Replacements in an antibody Fv against a LysM domain-containing protein

The target was a LysM domain-containing protein from Gualtarvirus; the sequence shown may be one domain of it. Residues are numbered sequentially along each chain.

Target sequence: MKILLTDVILNTTIMVESNFIISAMSTDSGTAIRYHTGDDNSATTVVAEPIHYITNACNHEFRVYYVKPGDTLSEIAQVLGVSMSHLIKSNPNIVNPDRIYPMQVLKY

Starting antibody Fv, VH and VL: VH: EVQLVESGGGLVQPGRSLRLSCAASGFTFSDYDMHWVRQAPGKGLEWVSGIFAPSGNTGYADSVKGRFTISRDNAKNSLYLQMNSLRAEDTALYYCAKGPIINGIYYRAFDVWGQGTMVTVSS VL: DIQMTQSPSSVSASVGDRVTITCRATQGLFDEVAWYQQKPGKAPKLLIYAASKLQSGVPSRFSGSGSGTDFTLTISSLQPEDFATYYCQQGLLLPFTFGGGTKVEIK

A model of the two together, with the target as the first chain:
């Protein structure tokens, strides 16, 4: 979904697809975000909206992770910033947490 | 060829004003962030101010906020720095610098610099 | 304001040596770090942007790495023309800030 954000460096409204947001972090001047701009490009800016506004917008769009070769559930949970138990609860089709496969879709 | 040429530096007494100019050529001036960066003799680099494309928003270092004003005239391909209430600690070589755009993405770095104009603030 | 702590303040090395310069930020920066070379009496020259991307026309012996708070500029085989002062710069938050500089001297 498209969200409107206030870019604090440019002092203007920008529109970003919530599923293009790669990462976010709080700063003293707002929330820093990295996001895809298309054609394998990315950009970084700082927005006035608090980090929970960003993460809630992303959560509302049903987040998924594609398992990469060599991933483990514990490493994925650490990278995603969720507990191992949350990741397992979100994926009830996982019978054995130690057996996940490349390109498997994990909800979180 | 991208070129930035600064002018307007000189010797001034504390409390006085100077206006620096930067003449730009070789690129579409209005598309790019423009900046002033200074270097006190024998010291490191300090970002002073920036004016950001396309919005025209401005930013300032805390040490100059309220005293310095950055502006641009896109019709004249020129960047300006109005420096009021000058202090001895403003003594520096003042560089004009251009921000890059790569594949439509603005980077907050300085890819082309002028040779600088010297400002000396002394009694 | 984000402080950029650059180390070492100077290094003396021989032609052909590998030289590593580090920069540490007081705030996470993603990859919003640039590196500059400045020779005496000259304006700075951009070497690296976005932490690791080589500016056009810069020799491939220069490389940048890091993300978050810790960043590194590496010269893989020092050449006589690399005698200069090097600066890191953060471009994430206003005001933009530079490291204190590293002077590279050839023995």

All structures, contacts and effects on binding given here were computed by a structure prediction model, and none was measured in a laboratory.

Trial 1. The replacement was VH S55->T, in CDR-H2 of the starting design. The side chain of S55 hydrogen-bonded to the backbone of target L10 and also packed against that residue. The change was predicted to be beneficial, and T55 was carried forward. Threonine kept the hydrogen bond and the L10 contact and added one with target T12. Its extra methyl group probably supplied the added contact while the hydroxyl was retained.

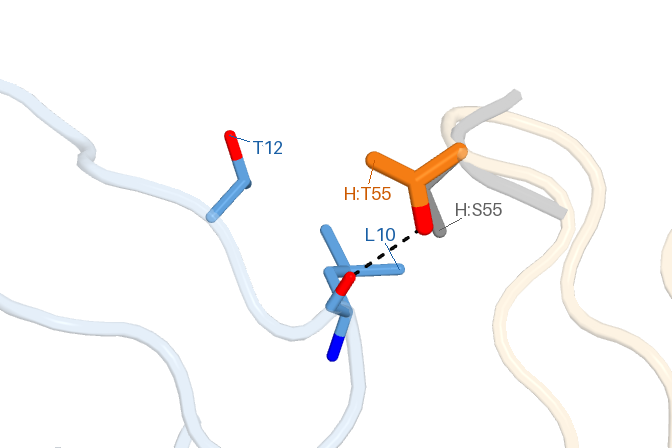
VH S55->T near target L10 and T12, with the old side chain in gray, the new one in orange and the target's residues in blue. Dashes in these pictures mark polar contacts in a single prediction; some don't hold up in repeat predictions, and the text doesn't count them.

Trial 2. Three replacements were made together: VH T55->I, VL F30->P and VL L94->S. T55 held the contacts just described. F30, in CDR-L1, lay against a broad patch of the target formed by S23, A24, M25, A32, I33, R34 and T44, while L94, in CDR-L3, only came near I9. The combination was computed to be strongly unfavorable, and T55, F30 and L94 stayed. The model gave no reliable placement for the variant, so its contacts cannot be read. Isoleucine cannot make the hydrogen bond of T55 and proline lacks the ring of F30; either loss may have contributed, but the trial does not separate them.

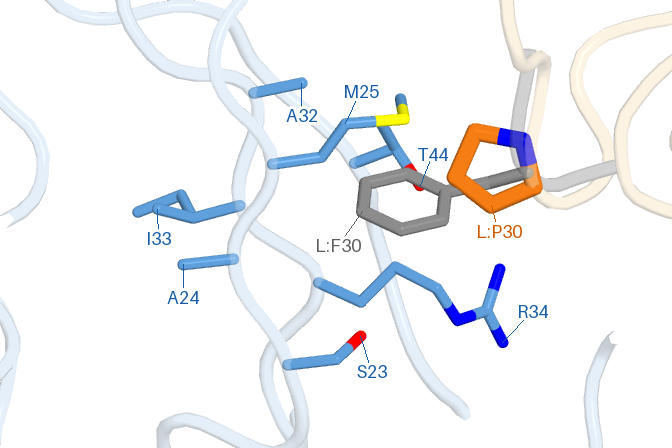
VL F30->P, laid onto the earlier design's pose, with target S23, A24, M25, A32, I33, R34 and T44.

Trial 3. VH N57->D was combined with VL L93->Y. The side chain of N57, in CDR-H2, hydrogen-bonded to the backbone of target I9 and packed against L10 and N11. L93, in CDR-L3, touched T27 and V46. By the model, the double variant was far less likely to bind than the best design so far, which was kept. Its predicted pose was too uncertain to show what replaced these contacts. Aspartate is close to asparagine in size but negatively charged, which may have suited this spot poorly; the tyrosine could equally have been at fault.

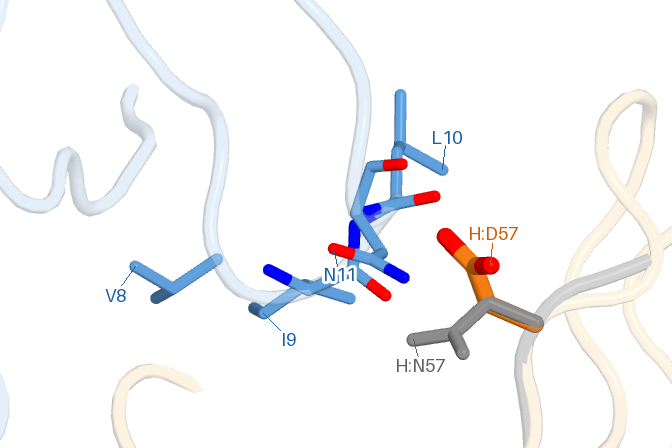
VH N57->D, laid onto the earlier design's pose, with target V8, I9, L10 and N11.

Trial 4. The single replacement VH T55->G removed the side chain that hydrogen-bonded to the backbone of L10 and packed on L10 and T12. It was predicted to be deleterious, and T55 was retained. Glycine made no lasting contact with the target. The likely reason is simple: with no side chain, it could supply neither the hydrogen bond nor the packing.

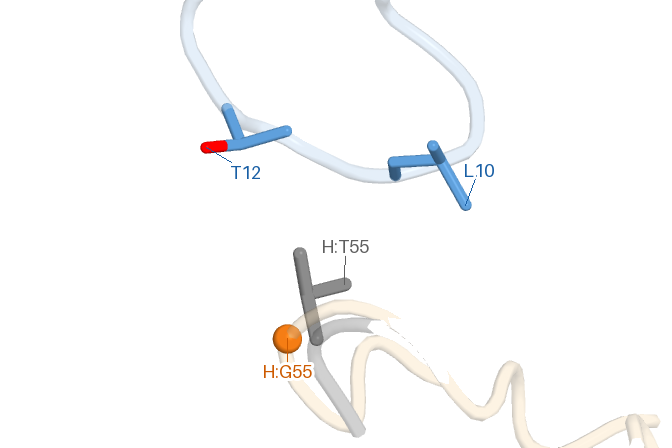
VH T55->G near target L10 and T12.

Trial 5. VH P54->R and VH I105->V were tried together. P54 packed on target L10 from CDR-H2; I105, in CDR-H3, sat close to T37, N41, S42 and A43 without a firm contact. The pair was predicted to be neutral, and the best design so far was left unchanged. R54 still packed on L10, and V105 settled on A43. Elsewhere, VH F52 reached L10, and VH R108 packed on I9 and hydrogen-bonded through its side chain to the backbone of T44. Why these added contacts brought no predicted gain is not clear.

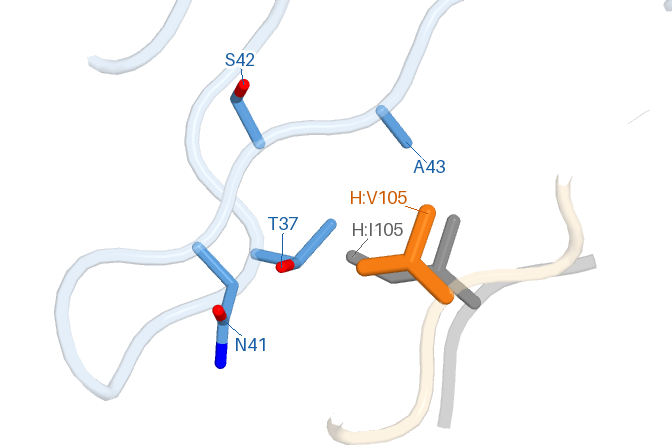
VH I105->V near target T37, N41, S42 and A43.

Trial 6. VL L94->H replaced a CDR-L3 leucine that approached target I9 but held it only weakly. By the model, the variant was less likely to bind, so L94 remained. Histidine did pack on I9, so the contact alone does not account for the result. One possible reason is that histidine is more polar than leucine and so a poorer partner for a greasy isoleucine.

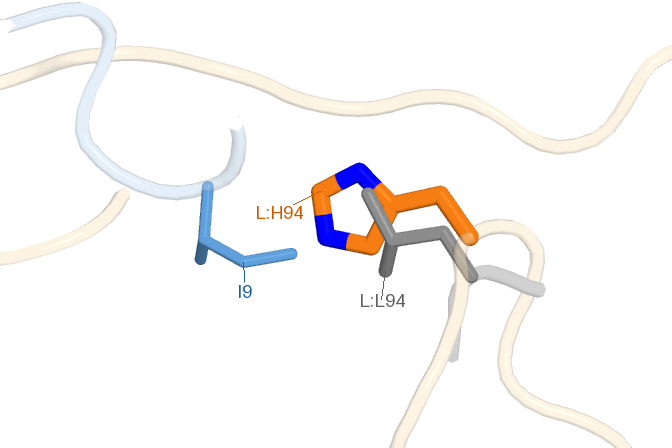
VL L94->H near target I9.

Trial 7. Three replacements were combined: VH P54->R, VH T55->G and VL L93->F. P54 packed on L10, T55 hydrogen-bonded to the L10 backbone and touched L10 and T12, and L93 packed on T27 and V46. Together they were computed to be favorable, and all three entered the best design so far. R54 kept the L10 contact and G55 made none, while F93 held T27 and V46 and added S29. VH F52 again reached L10, and R108 again engaged I9 and the T44 backbone; a few VL contacts with A24, A32 and T44 were lost. Because glycine had looked unfavorable alone, the gain more plausibly came from the larger, aromatic F93, from R54 or from both, but no trial isolated them.

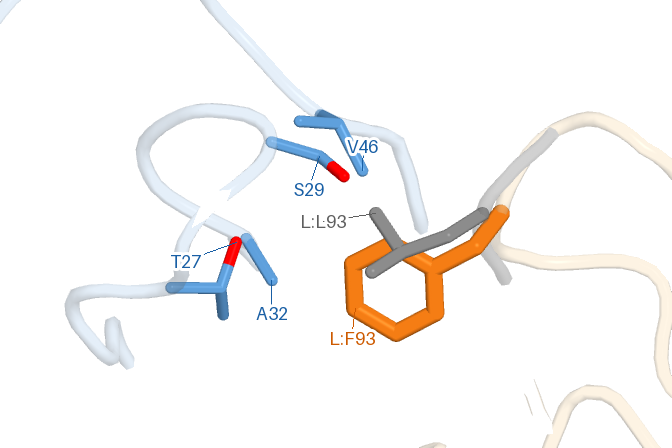
VL L93->F near target T27, S29, A32 and V46.

Trial 8. VH R54->V was paired with VL G28->K. R54 packed on L10, and G28, in CDR-L1, made only a marginal approach to M25. The pair was predicted to be strongly deleterious, and both original residues stayed. No dependable pose emerged, so the contacts offer no explanation. Lysine brings bulk and positive charge to a place that had held no side chain, which makes it one suspect, but the effect of V54 was not separated from it.

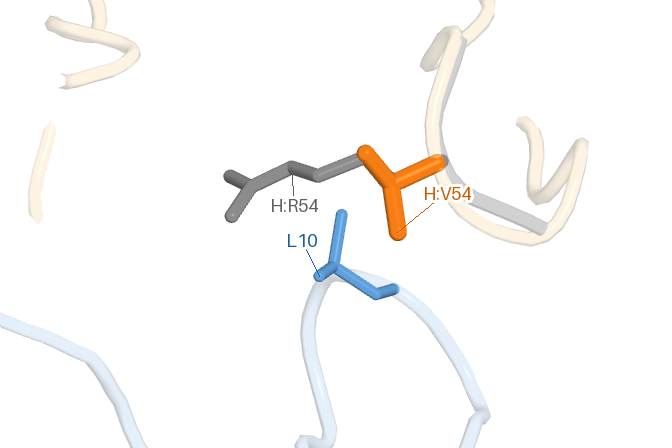
VH R54->V, laid onto the earlier design's pose, with target L10.

Trial 9. VH F52->I changed a CDR-H2 phenylalanine that packed on target I9 and L10. This single replacement was computed to be highly unfavorable, and F52 was kept. The model could not place the variant with confidence. Isoleucine is hydrophobic too, but it is smaller and has no aromatic ring, so it probably could not cover the same two residues.

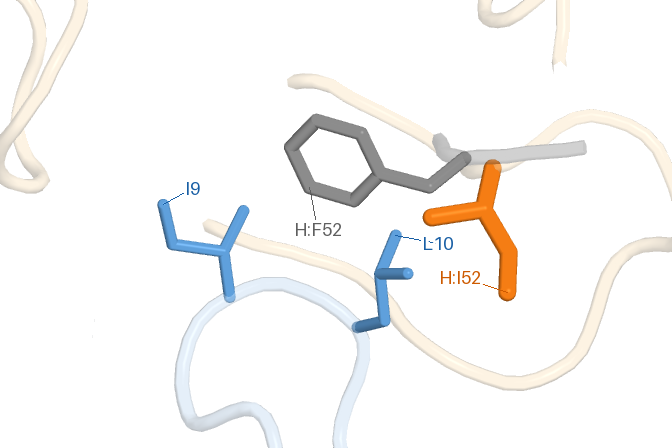
VH F52->I, laid onto the earlier design's pose, with target I9 and L10.

Trial 10. VL F30->S was tested alone. In the best design so far, F30 packed on S23, M25, A32, I33, R34 and T44 of the target. By the model, the serine variant was much less likely to bind, and F30 was retained. The prediction no longer held a trustworthy complex. Serine is small and polar, so it likely could not fill the space of a phenylalanine that touched six target residues.

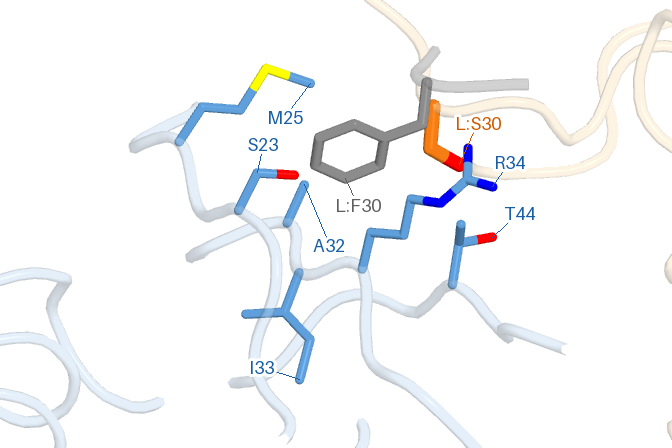
VL F30->S, laid onto the earlier design's pose, with target S23, M25, A32, I33, R34 and T44.

Trial 11. VH G55->S was joined with VH I105->V. G55 had no lasting contact with the target, and I105 packed on N41. The pair was predicted to be beneficial, and both replacements were carried forward. The side chain of S55 hydrogen-bonded to the L10 backbone and packed on L10 and T12, while V105 packed on A43. The restored hydrogen bond is the likelier source of the gain, although the two changes were not tested apart in this design.

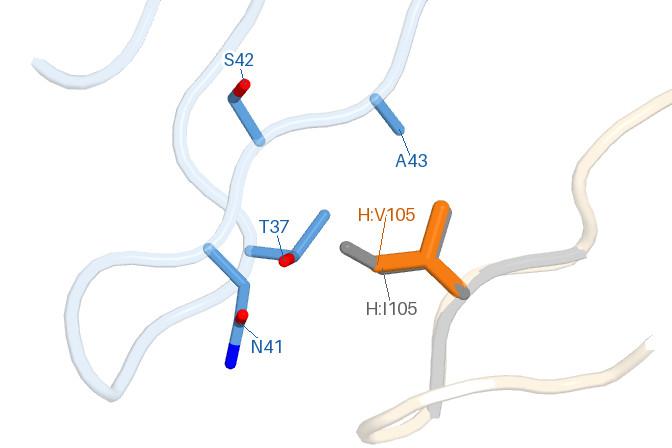
VH I105->V near target T37, N41, S42 and A43, with the old binder laid onto the new pose.

Trial 12. VH F52->E and VL Q27->K were introduced together. F52 packed on I9 and L10; Q27, in CDR-L1, packed on T27. The outcome was computed to be strongly unfavorable, and neither replacement was kept. Again the variant's pose could not be trusted. Glutamate places a negative charge where a ring had met two hydrophobic residues, a probable cause of trouble, though lysine's share is unknown.

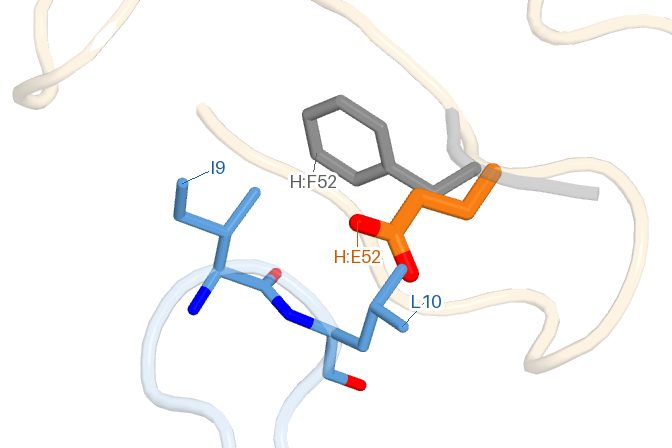
VH F52->E, laid onto the earlier design's pose, with target I9 and L10.

Trial 13. VH R108->Y was combined with VL G28->A. R108, in CDR-H3, packed on I9, and its side chain hydrogen-bonded to both the backbone and the side chain of T44. G28 lay near M25 with little contact. By the model, this pair was far less likely to bind, so R108 and G28 remained. Y108 kept only the I9 contact, while A28 gained packing on M25. Loss of the hydrogen bonds to T44 is the more likely reason, but alanine was not cleared by a separate test.

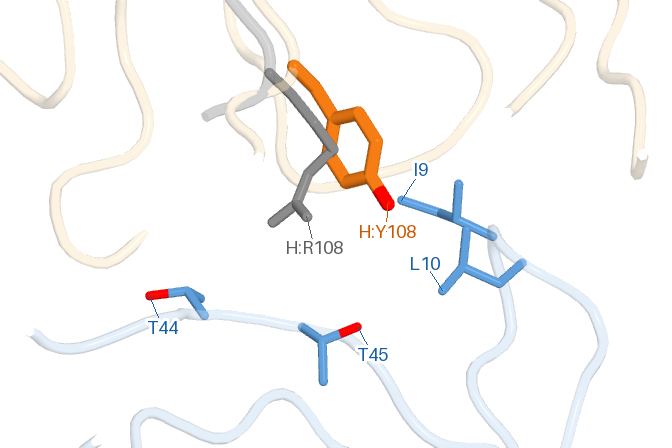
VH R108->Y near target I9, L10, T44 and T45.

Trial 14. The replacements were VH F52->Y and VL E32->S. F52 packed on I9 and L10, and E32, in CDR-L1, hydrogen-bonded to T44. Together they were predicted to be deleterious, and the best design so far stood. Both new residues kept those contacts. However, R108 lost its hydrogen bonds to T44 and Q27 no longer packed on T27, which may explain the result. Which replacement caused these losses cannot be told.

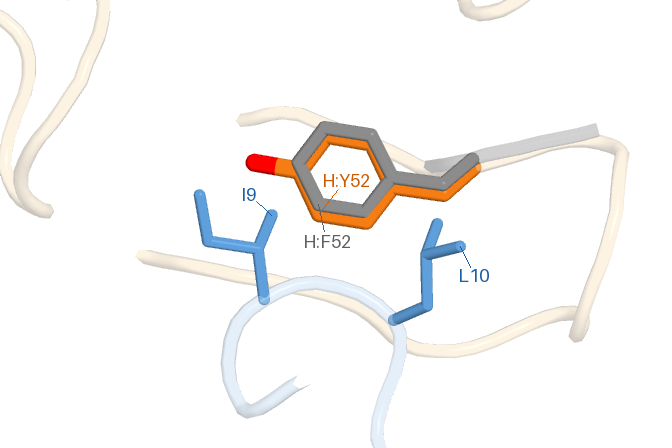
VH F52->Y near target I9 and L10.

Trial 15. Three VL replacements were made: D31->E, F93->Y and L94->F. D31 lay near R34 and T44 without a firm contact, F93 packed on T27, S29 and V46, and L94 packed on I9. The set was computed to be very unfavorable and was not adopted. E31 formed a salt bridge with R34, Y93 packed on T27, A32 and V46, and F94 still touched I9. V105 and Q27 lost their contacts with A43 and T27, but these modest shifts do not clearly explain so large a predicted drop.

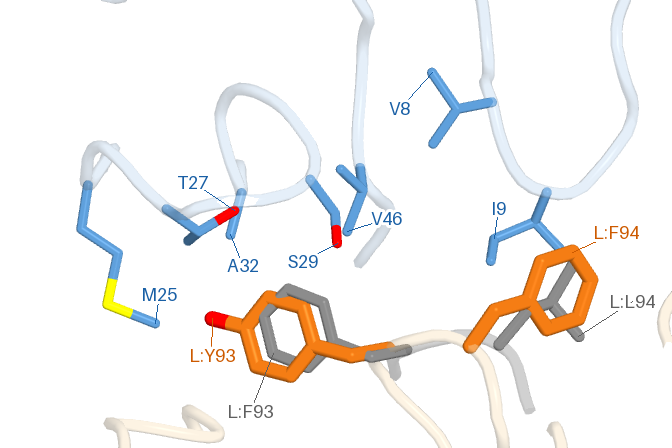
VL F93->Y and L94->F near target V8, I9, M25, T27, S29, A32 and V46.

Trial 16. VL F93->P was a single replacement of the residue packed on T27, S29 and V46. It was predicted to be strongly deleterious, and F93 stayed. The variant had no well-defined predicted pose. Proline is smaller than phenylalanine and stiffens the backbone, so it probably could not fill the same space.

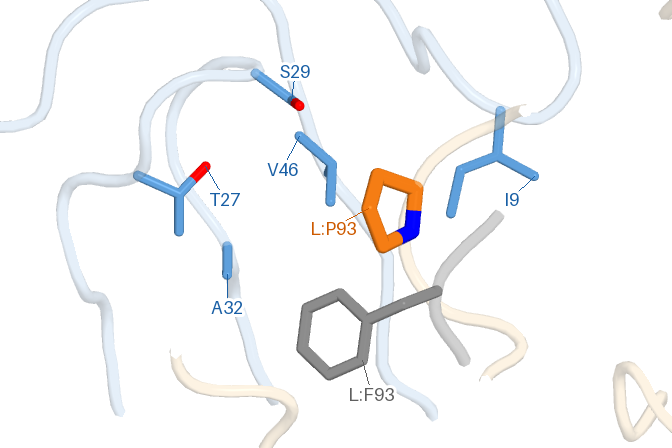
VL F93->P near target I9, T27, S29, A32 and V46.

Trial 17. VH S55->V was also made alone. S55 hydrogen-bonded through its side chain to the L10 backbone and packed on L10 and T12. By the model, the valine variant was much less likely to bind, and S55 was kept. Its placement was too doubtful to interpret. Valine is about the size of threonine but has no hydroxyl, so the missing hydrogen bond is the probable cause.

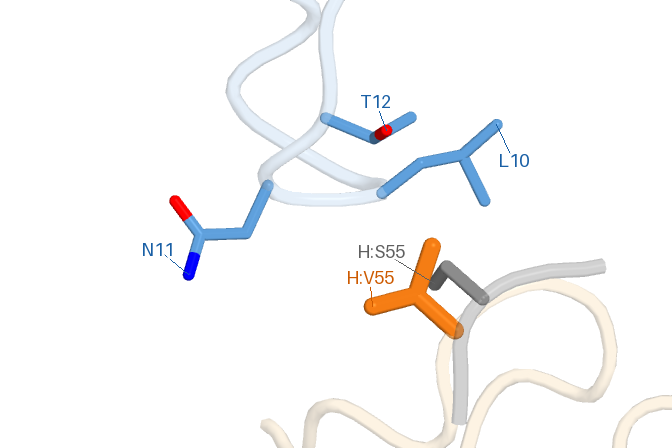
VH S55->V near target L10, N11 and T12.

Trial 18. Three VH replacements were combined: S55->Y, N57->D and N103->Y. S55 had the contacts given above, N57 hydrogen-bonded to the I9 backbone and packed on L10 and N11, and N103, in CDR-H3, only skirted N41. The set was computed to be highly unfavorable, and all three original residues were retained. No reliable pose was obtained. Tyrosine is much larger than serine, and aspartate adds a charge, so either may have disturbed CDR-H2; the trial cannot say which.

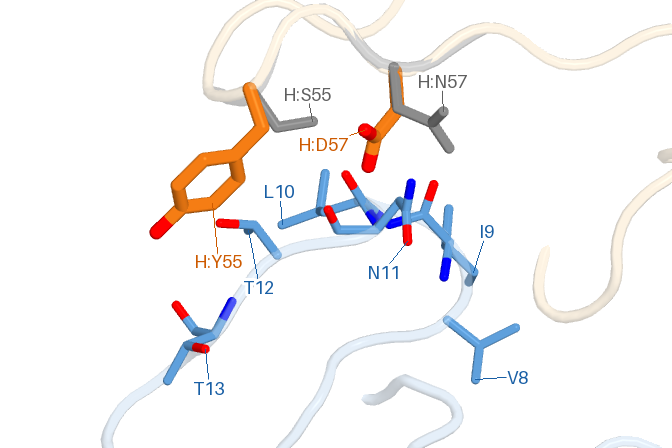
VH S55->Y and N57->D, laid onto the earlier design's pose, with target I9, L10, N11, T12, T13 and V8.

The overall best was the design reached in trial 11. It differed from the starting design by VH P54->R, VH I105->V and VL L93->F, with VH position 55 back to its original serine. It was predicted to be far more likely to bind than the starting design, with a confidently modelled interface.

Final design, VH and VL: VH: EVQLVESGGGLVQPGRSLRLSCAASGFTFSDYDMHWVRQAPGKGLEWVSGIFARSGNTGYADSVKGRFTISRDNAKNSLYLQMNSLRAEDTALYYCAKGPIINGVYYRAFDVWGQGTMVTVSS VL: DIQMTQSPSSVSASVGDRVTITCRATQGLFDEVAWYQQKPGKAPKLLIYAASKLQSGVPSRFSGSGSGTDFTLTISSLQPEDFATYYCQQGLFLPFTFGGGTKVEIK

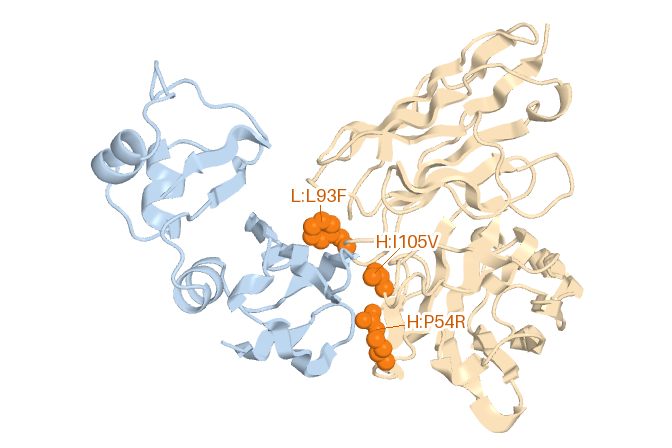
The whole final complex, with the target in pale blue, the binder in pale orange and the side chains that differ from the start as orange spheres.

For this target, the predictions favor a VH that covers the loop residues I9 and L10 with an aromatic ring and also hydrogen-bonds to their backbone. Phenylalanine at VH 52 served best; isoleucine alone was strongly unfavorable, and tyrosine and glutamate did worse in pairs. VH 55 wants a small side chain with a hydroxyl: serine and threonine both worked, glycine alone was worse than threonine, and valine alone was far worse than serine. Asparagine at VH 57 is best left in place, since both sets containing aspartate fared very badly, though never with aspartate alone. Arginine at VH 108 appears valuable for its hydrogen bonds to T44. Position 54 accepted proline or arginine, and position 105 isoleucine or valine, with no clear preference shown.

On the VL side, a large aromatic residue is favored at position 30, where phenylalanine spans the patch from S23 to T44 and serine alone was strongly unfavorable. Position 93 wants a bulky hydrophobic residue against T27 and V46: leucine served, phenylalanine was probably better, and proline was poor. Leucine at 94 suits I9 better than histidine. The changes to avoid are those that remove the ring at VH 52 or VL 30, the hydroxyl at VH 55, or the bulk at VL 93. New charge at VH 52 or VH 57, or at VL 27 or VL 28, is also a predicted risk, but it was tested only alongside other replacements.